The target is methylated-DNA--protein-cysteine methyltransferase from Corynebacterium callunae.

Target sequence: MEELDFMVLSLVDAIPPGRVATYGDIAALAGTGPRQVGRIMAEKGQLSNWWRVVRFDGGSQVAAAAKLKWESEGIAHSTGRNPKVRMQSHRLSETELLSLSVY

Starting nanobody (both chains are numbered sequentially): QVQLVESGGGLVQPGGSLRLSCAASGSTSGILLMGWYRQAPGEQRESVASMFSVGRIYYADSVKGRFTISRDNAKNTVALQMNSLKPEDTAVYYCHARVRRGWELVDYWGQGTQVTVSS

Predicted starting complex, target first:
């Protein structure tokens, strides 16, 4: 596992239960781009709390599986076939993002 | 491994301006963000402004429109232009850097520079 991959997965695991971040949020914290975070999450994301990372609009390519995890943590989302996280309620603020740590 | 050297603090009247500067030296590869925190007596240290290496900028609501953070990457320097200063801006201002070191994130802090806004 490369150092960047480990950093991304560790930042994802640092997201508190009940909260989410975007791919762009994680990318900024790791010093990389959203495409690289997307690649890492596609390849190794299942080693982490992957349902806590979503697109800017709250969507997920694996929304059906993510919905089960969202419900277990009280993460509000839209109804229907393509559920999206209620981002105003669950996305980490900039101050919260700045406080995430990896040890 | 990283040293942060601050300058530009001082005493200023309300409505005045100051420019803080912070230079990073030492092992400066891997800096993910640089910015400024402040702490007034009896208060917790709070984030004021931060600039991520990817270009993203954060400002606290209390300083938006009055403070501007800027960066000179060639010199690993971040500056904070503080305009329209108010007594409530009185604090020790600390330069902060977050650096990726292998498998962890490490935070470095400057010694702090006093900003006093008073008649």

All structures and binding effects described here are predicted by computation, and none has been measured.

Q: With the starting nanobody as the reference, the design to beat, what does R100->K in CDR3 do?

A: It gives a predicted loss, so the reference stays. R100 rests against M7 in a target helix, whereas the lysine mutant cannot be placed reliably. Both side chains are positive, which suggests that arginine's reach or flat guanidinium group matters beyond its charge.

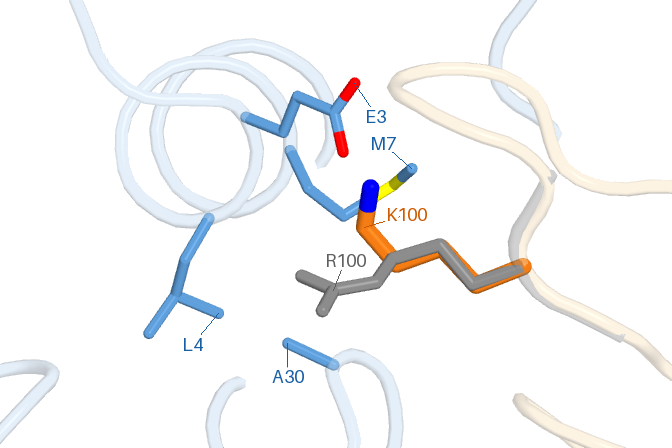
R100->K overlaid on the reference pose near target E3, L4, M7 and A30, with the old side chain gray, the new one orange and target residues blue. The close-ups each come from a single predicted structure, whose polar contacts are dashed; the description keeps to bonds found in a majority of the models.

Q: How does F52->L + R100->T fare?

A: The predicted loss is large. In the reference, F52 in CDR2 lies against target A28 and L98, and R100 against target M7. The mutant has no dependable pose. Both replacements are smaller and may leave gaps, but their effects cannot be separated.

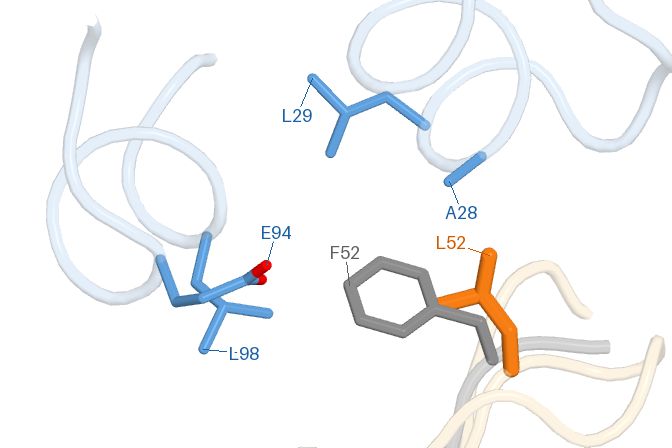
F52->L overlaid on the reference pose near target A28, L29, E94 and L98.

Q: What comes of R98->G + R100->Y, both in CDR3?

A: Another large predicted loss, with the binding mode left uncertain. The nanobody's R98 donates hydrogen bonds to the backbone of target L98 and L100, which glycine has no side chain to do. Tyrosine meanwhile replaces the flexible arginine at target M7 with a rigid ring. Either change could be responsible.

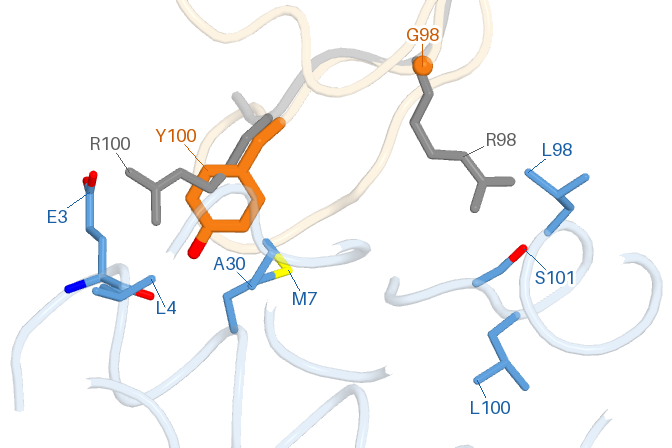
R98->G + R100->Y overlaid on the reference pose near target M7, L98, L100 and S101.

Q: What about W103->F + E104->R, further along CDR3?

A: This is a predicted gain, and the mutant becomes the reference. F103 sits against target E3 and F6 as tryptophan did, so a smaller ring appears sufficient. E104 only grazed target M7 and V102, and R104 grazes these plus target Y103. The nanobody's Y58 also gains packing against target T95. Swapping a negative charge for a positive one may suit the target's acidic N-terminus, but no new salt bridge appears, and neither change can be credited alone.

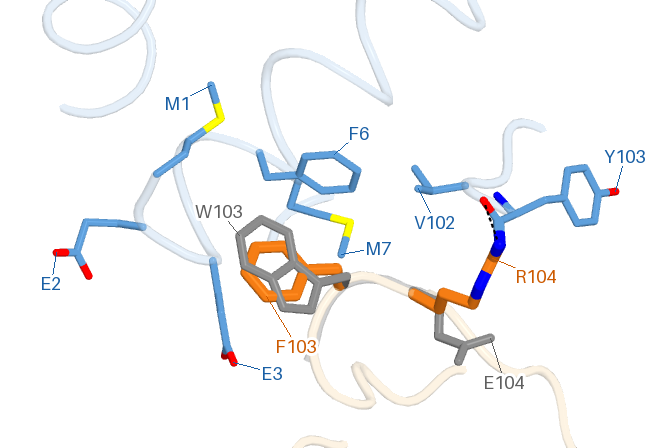
W103->F + E104->R near target E2, E3, F6, M7, V102 and Y103.

Q: What is the effect of R56->H in CDR2?

A: A large loss is predicted. R56 forms salt bridges with target D25 and E94, despite the like charge of target R91 nearby. Histidine is shorter and mostly neutral, so it probably cannot link the two carboxylates, and no trustworthy pose emerges.

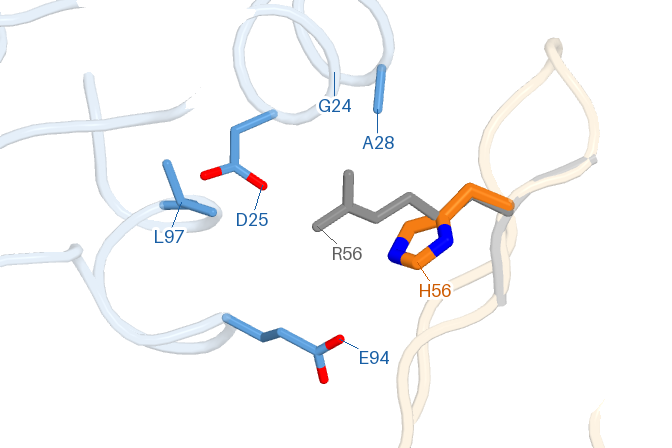
R56->H near target D25, A28 and E94.

Q: And R98->H in CDR3?

A: Here too the predicted loss is large, and the complex is poorly defined. Histidine can donate a hydrogen bond, but it likely falls short of the backbone carbonyls of target L98 and L100 that arginine reaches. It also gives up most of the positive charge.

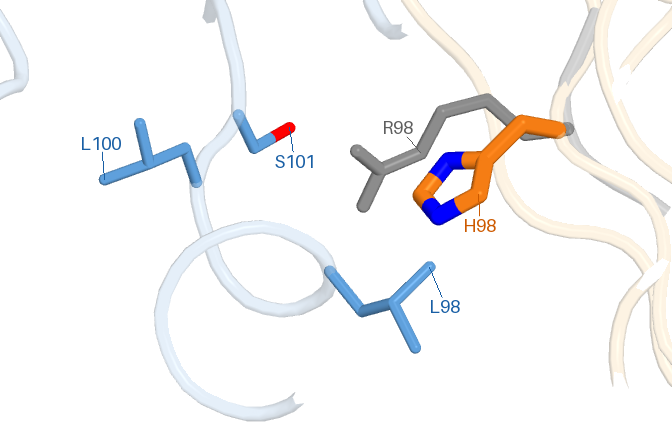
R98->H overlaid on the reference pose near target L98, L100 and S101.

Q: How does V54->S in CDR2 compare with the reference?

A: It comes out as a large predicted loss. V54 fits against target A28 and G31, small residues that let a compact nonpolar side chain come close. Serine is smaller and polar and presumably covers this patch poorly. Where the mutant would sit is unclear.

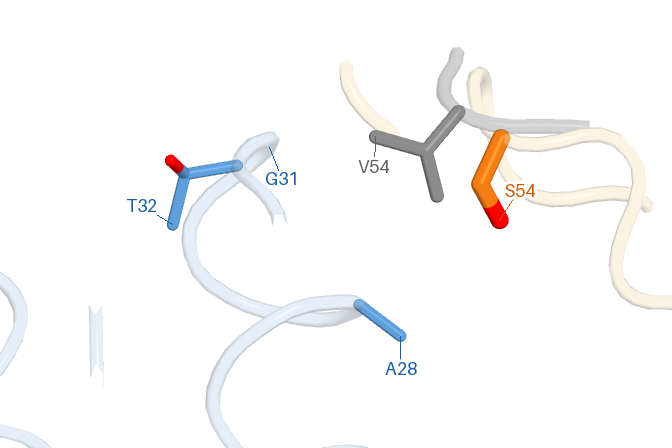
V54->S near target A28, G31 and T32.

Q: What happens with F52->P?

A: The mutant takes a large predicted loss and finds no convincing pose. Proline removes the ring that spans target A28 and L98. It also restricts the backbone and lacks an amide hydrogen, so it may distort CDR2 as well.

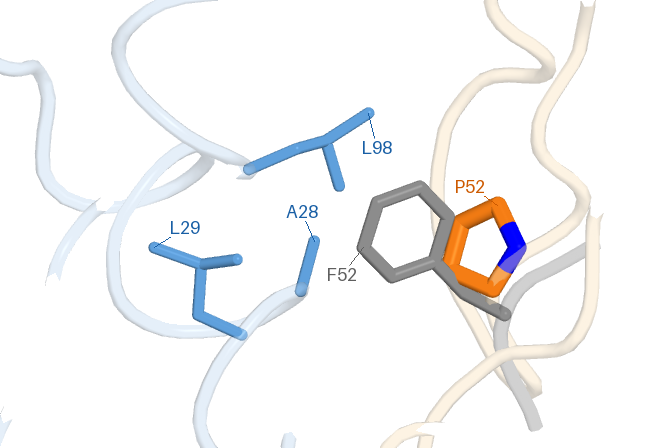
F52->P near target A28, L29 and L98.

Q: What does R100->Y do by itself?

A: It brings a large predicted loss, again without a reliable pose, so tyrosine is harmful even with R98 intact. Aromatic rings often pack well on methionine, but this one evidently does not replace arginine at target M7. That single contact does not explain the size of the effect.

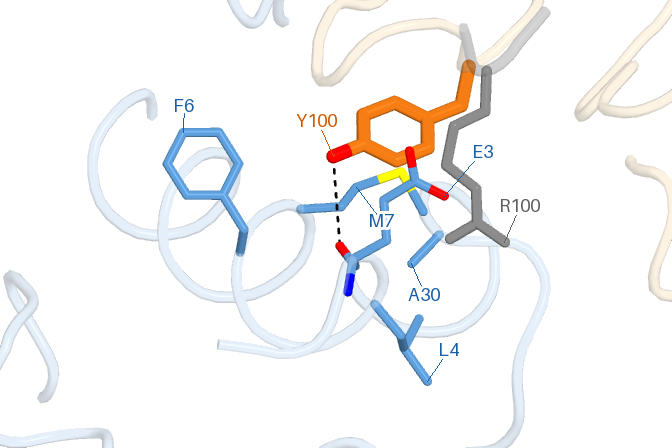
R100->Y near target E3, L4, F6, M7 and A30.

Q: How does F52->Y turn out?

A: The result is a large predicted gain, and Y52 is carried into the new reference. The ring keeps phenylalanine's contacts with target A28 and L98, and the residue now also packs against and hydrogen-bonds to target E94. The added hydroxyl is the likely reason, since it supplies a partner for an acidic residue without giving up the nonpolar fit.

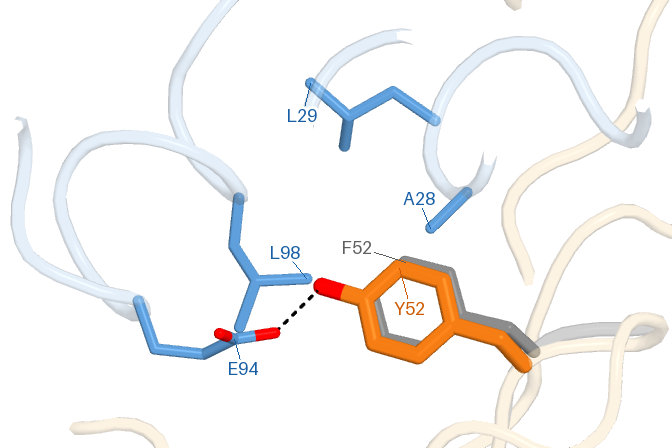
F52->Y near target A28, L29, E94 and L98.

Q: What follows from Y52->W + R98->T?

A: A large predicted loss, with no clear placement on the target. Tryptophan lacks the hydroxyl that Y52 offers target E94 and may be too bulky between target A28 and L98. Threonine is probably too short for the bonds that R98 makes to the target backbone. The pair does not reveal which matters more.

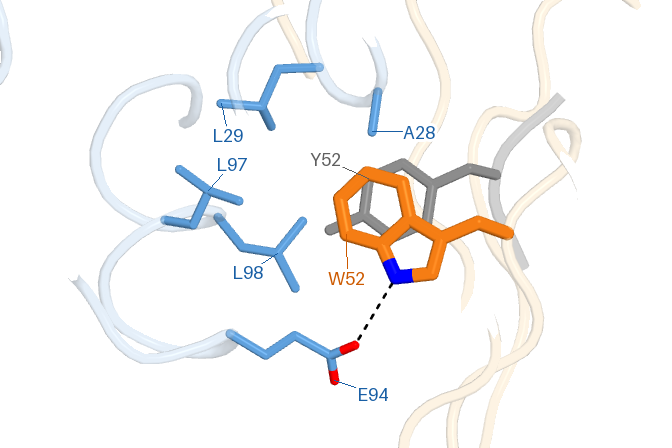
Y52->W near target A28, L29, E94 and L98.

Q: How does R100->V fare?

A: The predicted loss is large. Where arginine packs against target M7, valine only brushes it. A short nonpolar side chain apparently cannot cover the distance, although the losses with lysine and tyrosine suggest that size alone is not enough either.

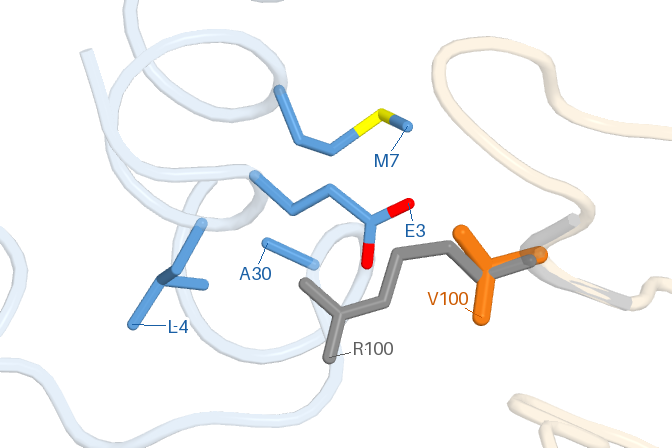
R100->V near target E3, L4, M7 and A30.

Q: What does Y58->M in CDR2 do?

A: The prediction is essentially unchanged, and the reference keeps Y58. Tyrosine lies against target E94 and T95, while methionine retains only E94. Elsewhere, the nanobody's Y52 loses its packing and hydrogen bond with target E94 but picks up target L29, and its L105 picks up target S101. These shifts may offset one another, which would mean the Y52 hydrogen bond is not indispensable.

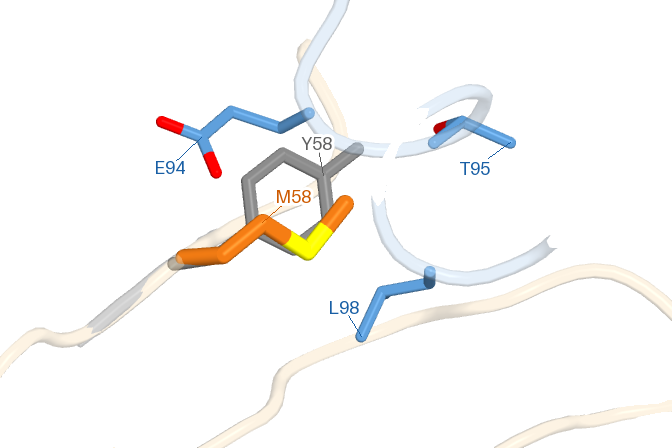
Y58->M near target E94, T95 and L98.

Q: What is the outcome of R56->Q?

A: A large loss is predicted. In this reference, R56 touches target A28 as well as forming salt bridges with target D25 and E94. Glutamine can hydrogen-bond but is shorter and uncharged, and the mutant's pose is unresolved. Together with the histidine result, this points to a need for a long, positive side chain.

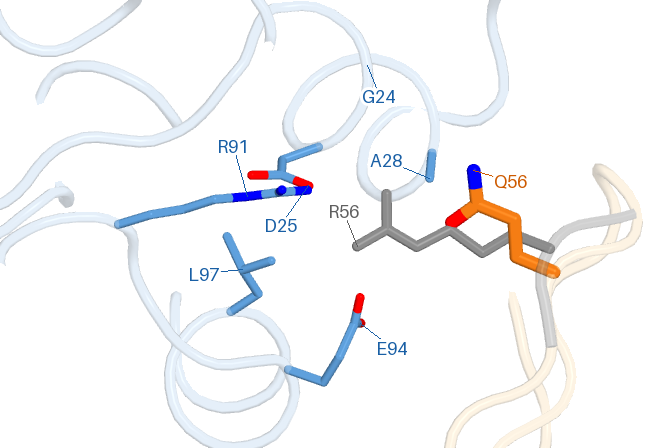
R56->Q near target D25, A28, R91 and E94.

Q: What about L105->N in CDR3?

A: This yields a large predicted loss. L105 nestles against target M7 and V102 and shares a backbone-to-backbone hydrogen bond with V102. In the mutant the pose shifts, and N105 bonds to the backbone of target L29 instead. The nanobody's Y52 and Y58 lose their packing on target E94 and T95, respectively. A polar amide seems ill suited to the greasy patch that helps hold CDR3 in place.

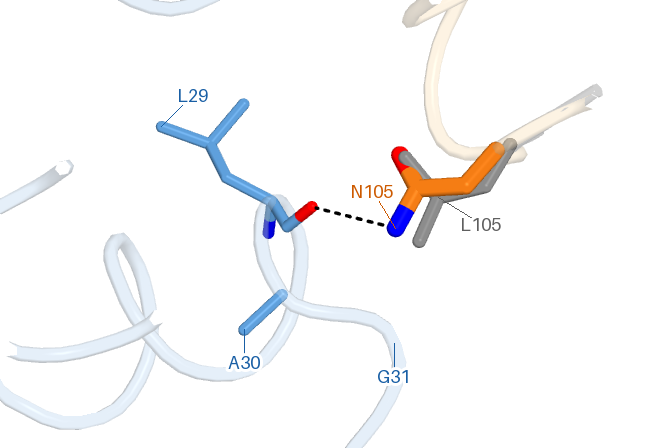
L105->N near target L29, A30 and G31, with the reference overlaid on the mutant's pose.

Q: How does R98->K compare?

A: It is a predicted gain, so K98 joins the reference. Lysine keeps the hydrogen bonds to the backbone of target L98 and L100 and adds packing against target L29. The nanobody's S50 now touches target L98 and its D107 hydrogen-bonds to target S101, though R56 loses contact with target A28. Unlike histidine, lysine preserves a long, charged donor, and its slimmer tip may let the surfaces settle together better.

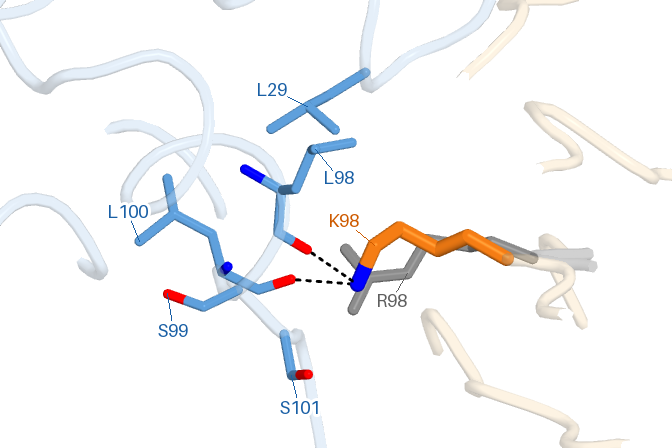
R98->K near target L29, L98, L100 and S101.

Q: What happens when CDR1 and CDR3 change together in L32->F + K98->T?

A: The pair produces a large predicted loss. The nanobody adopts a different pose, with F32 against target M7, L11 and S101, whereas L32 lay on target A30. T98 makes no lasting contact, so lysine's backbone bonds and packing on target L29 are gone. The missing anchor, the bulkier ring or both could explain the move.

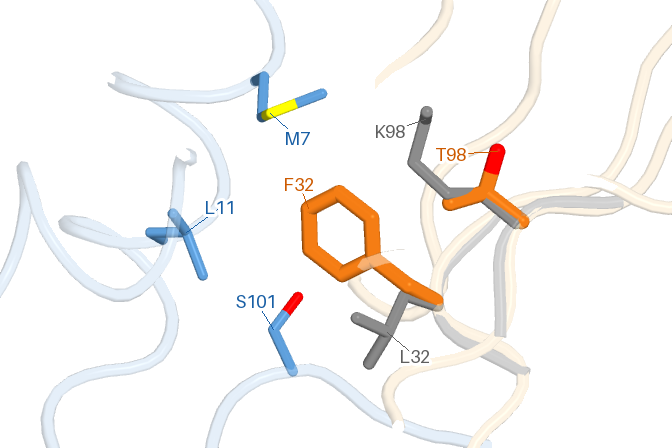
L32->F + K98->T near target M7, L11 and S101, with the reference overlaid on the mutant's pose.

Q: And L32->I alone?

A: There is no appreciable predicted change, and the reference keeps L32. Leucine touches target A30, while isoleucine touches neighbouring L29. One small nonpolar contact seems about as useful as the other.

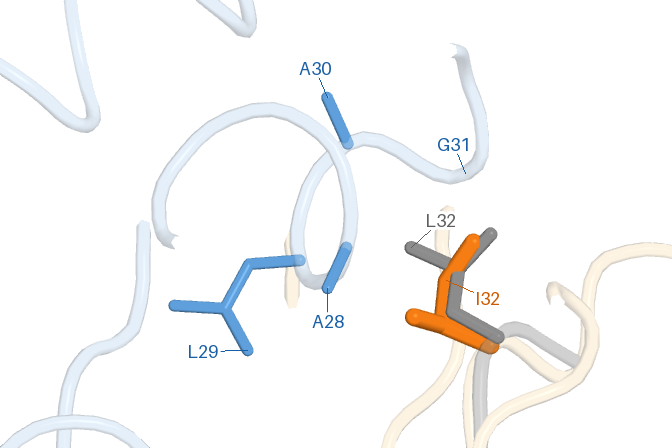
L32->I near target A28, L29, A30 and G31.

The best design overall carries F52->Y + R98->K + W103->F + E104->R. It shows a large predicted gain over the start, and its interface is modelled with confidence.

Final nanobody: QVQLVESGGGLVQPGGSLRLSCAASGSTSGILLMGWYRQAPGEQRESVASMYSVGRIYYADSVKGRFTISRDNAKNTVALQMNSLKPEDTAVYYCHAKVRRGFRLVDYWGQGTQVTVSS

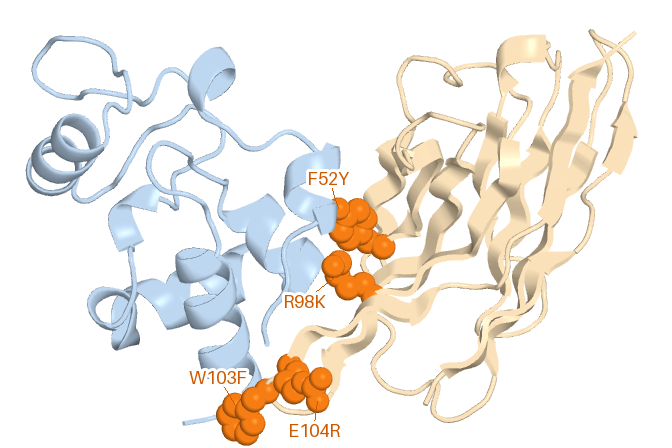
The final complex, with the target pale blue, the nanobody pale orange and the side chains that differ from the start shown as orange spheres.

For this target, the predictions favor a CDR2 that combines nonpolar packing with partners for acidic residues. That means tyrosine at 52 to cover target A28 and L98 and reach E94, valine at 54 against target A28 and G31, and arginine at 56 between target D25 and E94. Proline at 52, serine at 54, and histidine or glutamine at 56 are best avoided.

In CDR3, they favor a long, positive donor at 98 for the backbone of target L98 and L100, with lysine ahead of arginine. Every mutant with glycine, histidine or threonine there gives a predicted loss. The preference reverses at 100, where arginine against target M7 outperforms lysine, tyrosine and valine. Position 105 is better with leucine than with polar asparagine against target M7 and V102, while F103 and R104 are supported only as a pair. There is more freedom at nanobody positions 32 and 58, where isoleucine and methionine, respectively, leave predicted binding about the same.